Interviewer: The target is a DUF3060 domain-containing protein from Actinomadura, with this sequence: MQTKTMQISRALPFAAALGLVLAGCGQASLPEAADGTDLRACADADCTVRVGNGAEIPLDDELGMTPVQITISGDEITCKSTDGGGSSFSVSASAKVRSRLQNISIEALGIKGDEAVVKITP

The starting design is an 88-residue minibinder: GLVEKIEIVEDKKGIPYLAIYVLEKNVDEVMKILFKSRKRYFPEPGLKIHIKVEIIDEEKGLKAIYVEIKSKEEAEKAKKIFEEVANQ

Where do they meet?

Designer: Every structure and effect on binding here is a computed prediction, not a measurement. The binder's third strand and the loop before it form backbone hydrogen bonds with target Ser88, Ser90 and Ser92. Alongside, the binder's first helix sets Met31 against target Val91, Ser99 and Arg100, and Phe35 against target Phe89 and Gln102. Salt bridges join binder Glu24 and Asp28 to target Arg98, binder Arg38 to target Asp83, and binder Lys52 to target Glu76.

Interviewer: That is our baseline until a variant beats it. Any binding penalty or bonus from I49N?

Designer: A large predicted penalty. Binder Ile49, in the third strand, pairs its backbone with target Ser88 and Ser90 and rests against target Phe89. With asparagine, the binder cannot be placed reliably. A polar amide is probably a poor substitute for hydrocarbon beside that aromatic ring.

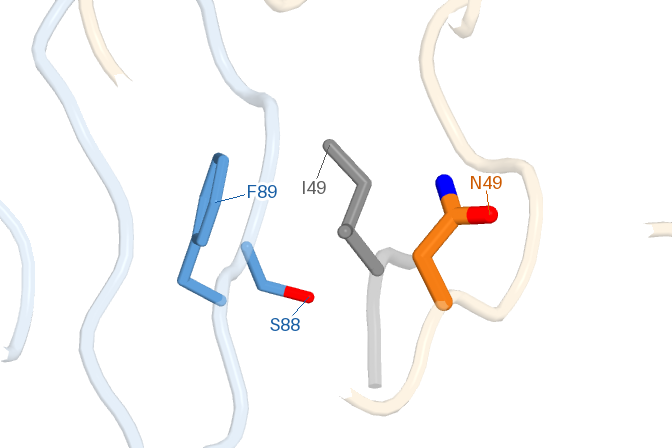
I49N laid onto the baseline pose, with the old side chain gray, the new one orange, and target Ser88 and Phe89 blue. Throughout, dashed lines are the polar contacts of just the one model drawn; some don't hold up in repeat predictions, and the text doesn't count them.

Interviewer: Does F42G impair binding or help it?

Designer: Predicted binding is severely impaired. Neither phenylalanine nor glycine at this binder loop position keeps in contact with the target, yet the binder shifts and its Met31 leaves target Val91 and Ser99. The ring may support the binder's own shape, which flexible glycine would loosen.

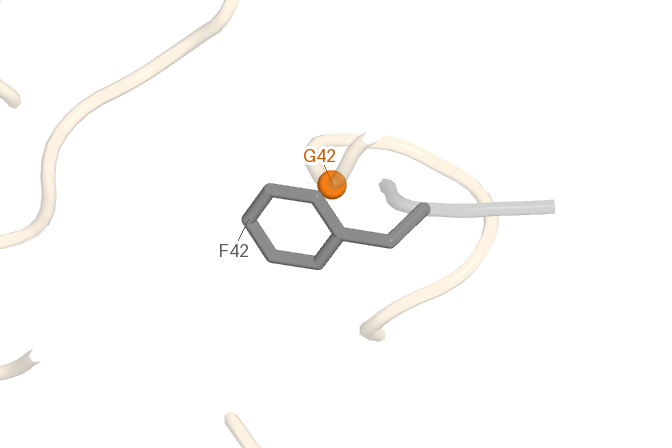
F42G, with no target residue near enough to be drawn.

Interviewer: How does V27L alter recognition of the target?

Designer: Modelled recognition improves, so this becomes the baseline. Val27, in the binder's first helix, only grazes target Arg98, whereas leucine settles against it. The longer side chain plausibly reaches the hydrocarbon part of the arginine, outweighing the contact that binder Met31 loses with target Val91.

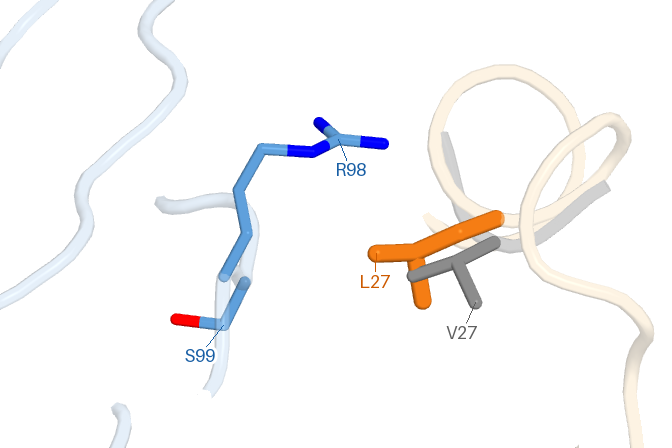
V27L beside target Arg98 and Ser99.

Interviewer: What happens when the binder carries M31Y+F35V?

Designer: Binding is expected to deteriorate sharply. Binder Tyr31 keeps methionine's contact with target Arg100 and adds Ser99. Binder Phe35 lies against target Asp83, Phe89 and Gln102, but valine reaches only Phe89. The binder moves, separating its Leu27 from target Arg98 and its Asp28 from target Arg100. Added bulk at 31, lost bulk at 35 or both could be responsible.

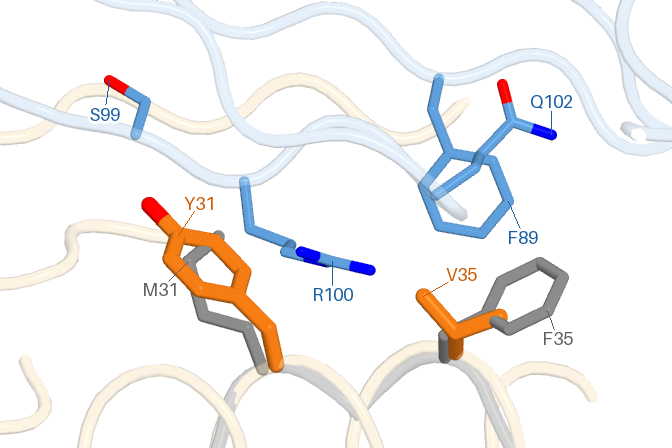
M31Y+F35V near target Phe89, Ser99, Arg100 and Gln102, with the old binder laid onto the new pose.

Interviewer: Relative to the baseline, is the E24D+D28E variant tighter or looser?

Designer: Tighter, by prediction, and both replacements join V27L in the baseline. Shortening binder Glu24 to aspartate gives up its salt bridge to target Arg98. Binder Glu28 retains aspartate's bridges to target Arg98 and Arg100, leans on Arg98 instead of Arg100, and adds a hydrogen bond to target Ser105.

Elsewhere, binder Met31, Gly46 and Lys63 gain contacts with target Val91, Ser87 and Val97, respectively, while binder Leu27, Phe35 and Val53 lose theirs with target Arg98, Asp83 and Ser99. Glutamate's longer reach at 28 is a plausible explanation, but neither replacement is seen alone.

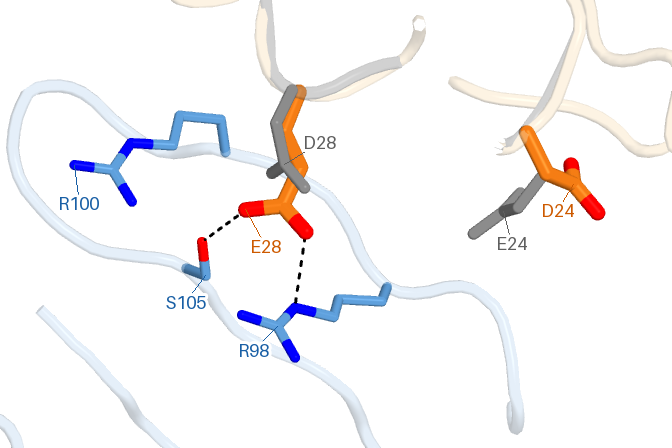
E24D+D28E near target Arg98, Arg100 and Ser105, with the old binder laid onto the new pose.

Interviewer: Any binding penalty from F35Y+K39R?

Designer: None predicted, and no bonus either, so the baseline stays. Binder Tyr35 preserves the ring's contacts with target Phe89 and Gln102 and adds a hydrogen bond to target Asp83. Binder Lys39 has no lasting contact, and arginine merely brushes target Gly85 and Ser87. The bond from binder Gly46 to target Ser87 disappears. Tyrosine seems tolerated in this pairing, but a new hydrogen bond need not bring a net gain.

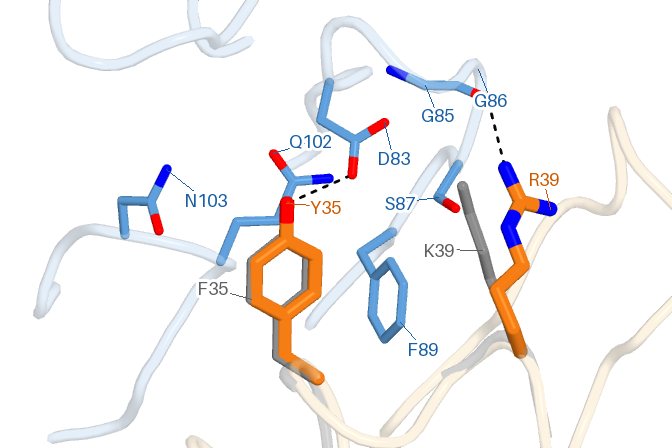
F35Y+K39R with target residues including Asp83, Gly85, Ser87, Phe89 and Gln102.

Interviewer: Does K72R impair binding?

Designer: No, modelled binding is left about the same, and the replacement is not kept. Position 72, in the binder's second helix, has no stable target contact with either residue, and the swap preserves its positive charge.

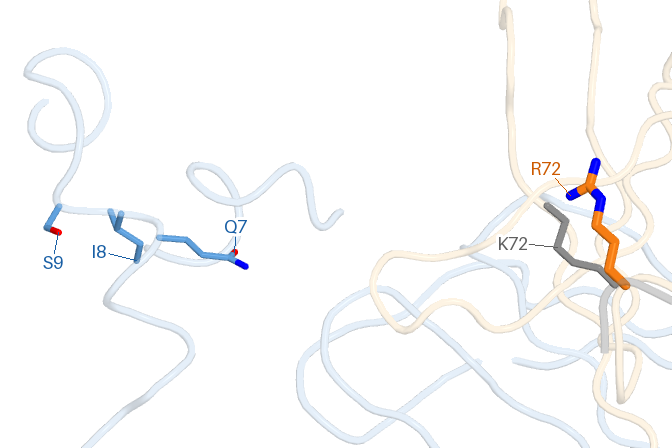
K72R with target Gln7, Ile8 and Ser9.

Interviewer: How does F35D+K52E alter recognition?

Designer: Predicted recognition worsens greatly, and no dependable complex emerges. In the baseline, binder Phe35 covers target Phe89 and Gln102, while binder Lys52 touches target Ser92 and forms a salt bridge with target Glu76. The replacements would put a charge against an aromatic ring and an acid opposite another acid. Either could do the damage.

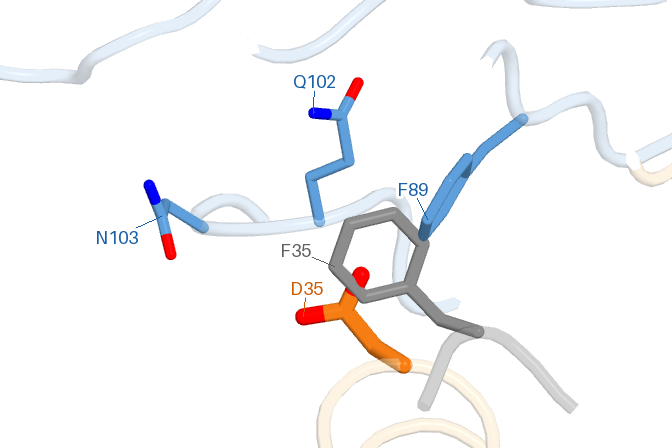
The F35D replacement with target Phe89, Gln102 and Asn103.

Interviewer: What happens to binding with F35S+K63A?

Designer: It is predicted to deteriorate. Binder Ser35 trades the ring's packing for a hydrogen bond to the backbone of target Gln102. In the binder's fourth strand, Ala63 loses lysine's contact with target Val97. The binder also repositions, taking its Met31 off target Val91 and Ser99. Both smaller side chains probably cover less of the target, though their effects cannot be separated here.

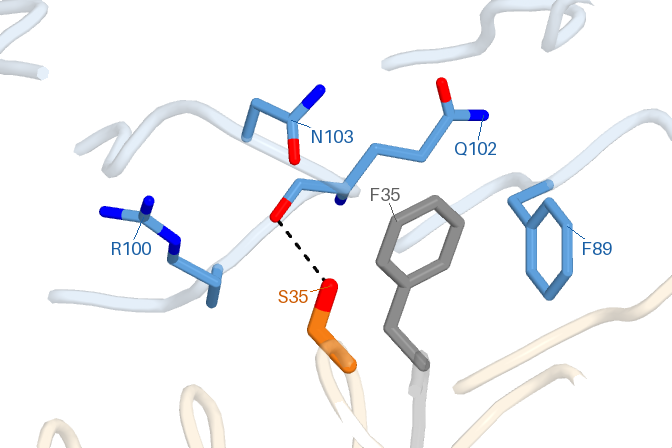
The F35S replacement with target Phe89, Arg100, Gln102 and Asn103.

Interviewer: Is the V53S variant tighter or looser than the baseline?

Designer: Much looser, as modelled. Val53, in the binder's third strand, bonds through its backbone to target Ser92 and nestles against target Val97. Serine keeps the backbone bond but exchanges the packing for a hydrogen bond to target Ser99. The pose changes, and binder Met31 and Gly46 lose target Val91 and Ser87, respectively. This spot appears to need a nonpolar side chain more than another hydrogen bond.

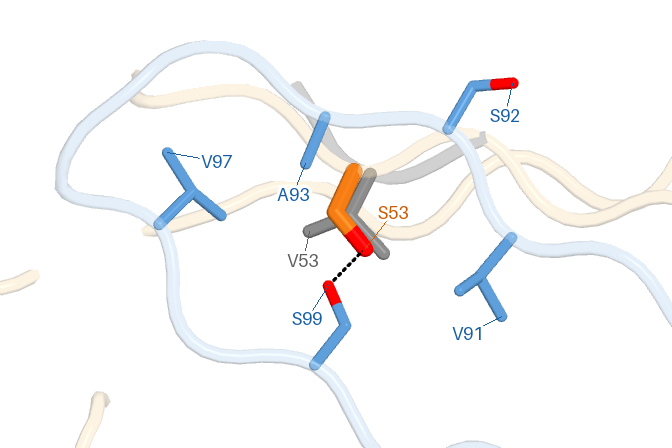
V53S with target Val91, Ser92, Ala93, Val97 and Ser99.

Interviewer: Any penalty or bonus from M31R+K48M?

Designer: A heavy computed penalty, with no trustworthy placement of the binder. Binder Met31 fits against target Val91, Ser99 and Arg100, so arginine would bring positive charge beside both a nonpolar residue and another arginine. Binder Lys48 sits near target Lys80, and methionine should relieve that repulsion. Chemistry casts more suspicion on M31R, but the pair does not prove it.

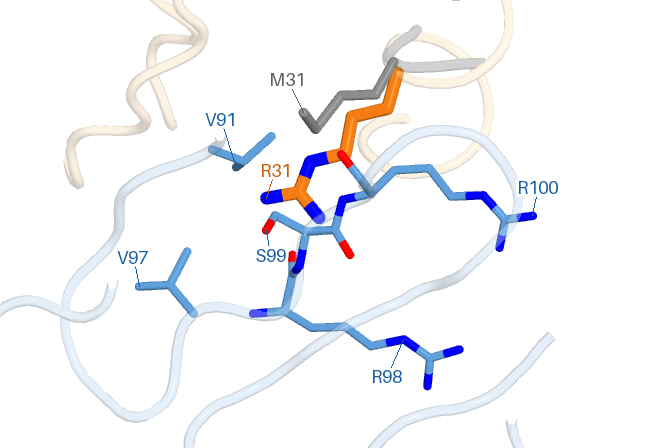
M31R laid onto the baseline pose, with target residues including Val91, Ser99 and Arg100.

Interviewer: Does K48R+I51S impair binding or help it?

Designer: It badly impairs predicted binding, leaving the binder's position uncertain. Both sites lie in the binder's third strand. Arginine at 48 would preserve the like charge near target Lys80. Binder Ile51 bonds to target Ser90 and Ser92 through its backbone, which serine could also do, so the contacts offer no clear explanation. Isoleucine may help hold the strand in shape, though its share is not isolated.

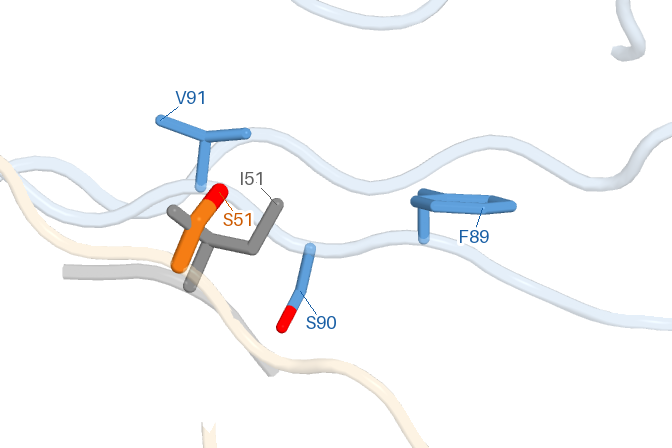
I51S laid onto the baseline pose, with target Phe89, Ser90 and Val91.

Interviewer: How does V9I alter recognition?

Designer: Computed recognition is essentially unchanged, and the baseline keeps valine. Neither residue at this position in the binder's first strand makes lasting contact with the target, so the extra carbon apparently has little to offer.

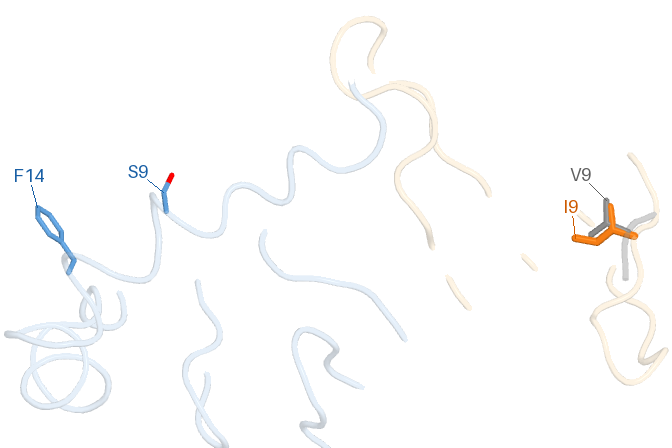
V9I with target Ser9 and Phe14.

Interviewer: What happens when the binder carries F35S alone?

Designer: Binding is expected to deteriorate drastically, and no convincing complex forms. This isolates binder Phe35 and suggests that its ring, lying against target Phe89 and Gln102, is an anchor. The contacts do not explain why the loss is milder when K63A accompanies it.

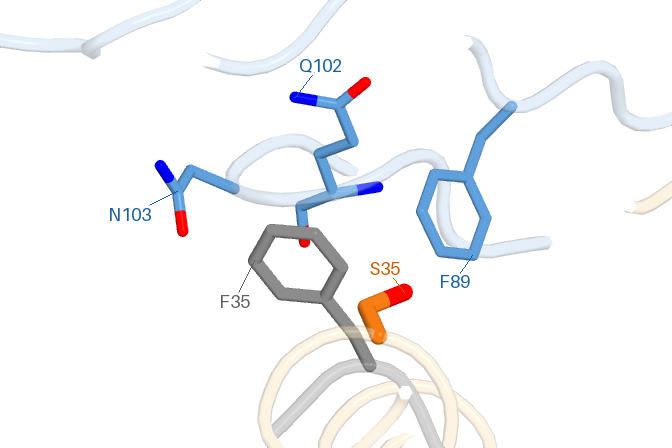
F35S laid onto the baseline pose, with target Phe89, Gln102 and Asn103.

Interviewer: Is the K72Q variant tighter or looser?

Designer: Far looser in the prediction, with no reliable bound arrangement. Binder Lys72 has no persistent partner on the target, so contacts cannot account for this. Since arginine is tolerated, positive charge might matter there, but that is only an inference.

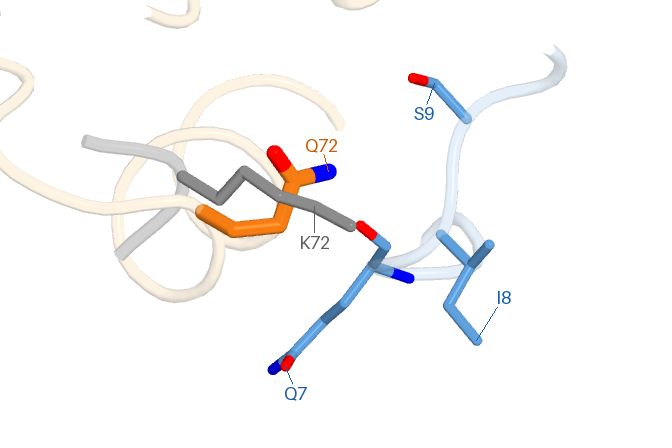
K72Q laid onto the baseline pose, with target Gln7, Ile8 and Ser9.

Interviewer: Any penalty or bonus from I49H?

Designer: A large modelled penalty, and the binder finds no well-defined position. Histidine, like asparagine, puts a more polar group where binder Ile49 meets target Phe89. Both also lack isoleucine's strand-favoring branch near the backbone, which may support the pairing with target Ser88 and Ser90.

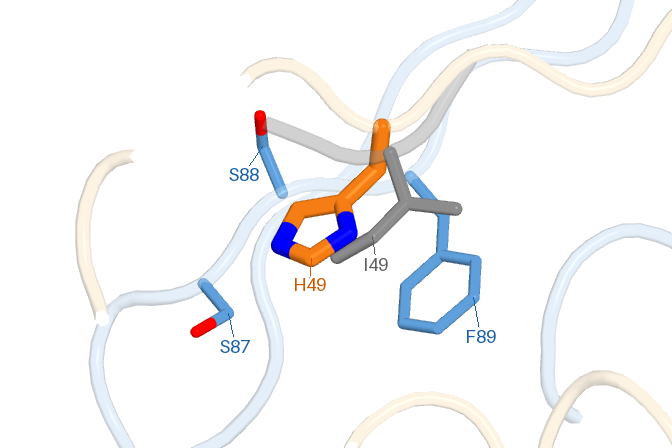
I49H laid onto the baseline pose, with target Ser87, Ser88 and Phe89.

Interviewer: Which design is best overall?

Designer: The one carrying E24D+V27L+D28E, which has a confidently modelled interface and is predicted to bind better than the start: GLVEKIEIVEDKKGIPYLAIYVLDKNLEEVMKILFKSRKRYFPEPGLKIHIKVEIIDEEKGLKAIYVEIKSKEEAEKAKKIFEEVANQ

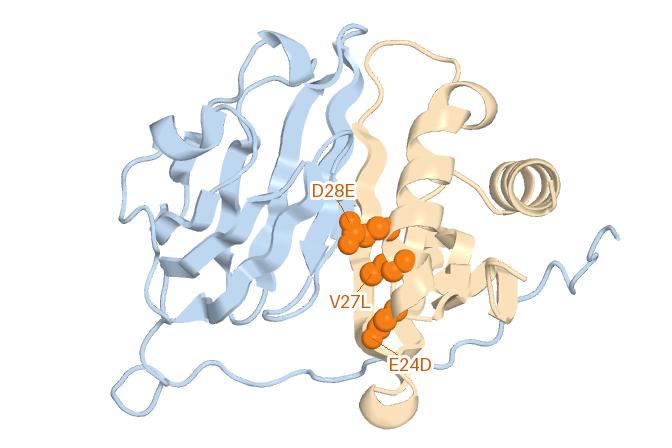
The final complex, with the target pale blue, the binder pale orange, and the side chains of E24D+V27L+D28E as orange spheres.

Interviewer: What does this target want from a binder?

Designer: The predictions favor a strand paired with target Ser88, Ser90 and Ser92 and carrying branched, nonpolar side chains: binder Ile49 against target Phe89, binder Val53 against target Val97, and possibly Ile51 between them. On the binder's first helix, they favor an aromatic ring at 35 against target Phe89 and Gln102, leucine over valine at 27, and Asp24 together with Glu28, whose acid reaches target Arg98, Arg100 and Ser105. Methionine is the safer choice at binder position 31, although its alternatives appear only in pairs.

They disfavor polar replacements at binder positions 49 and 53 and loss of the ring at 35, even where a new hydrogen bond forms. They also favor keeping binder Phe42 and a positive residue at 72, so a position without a stable target contact is not necessarily free to change.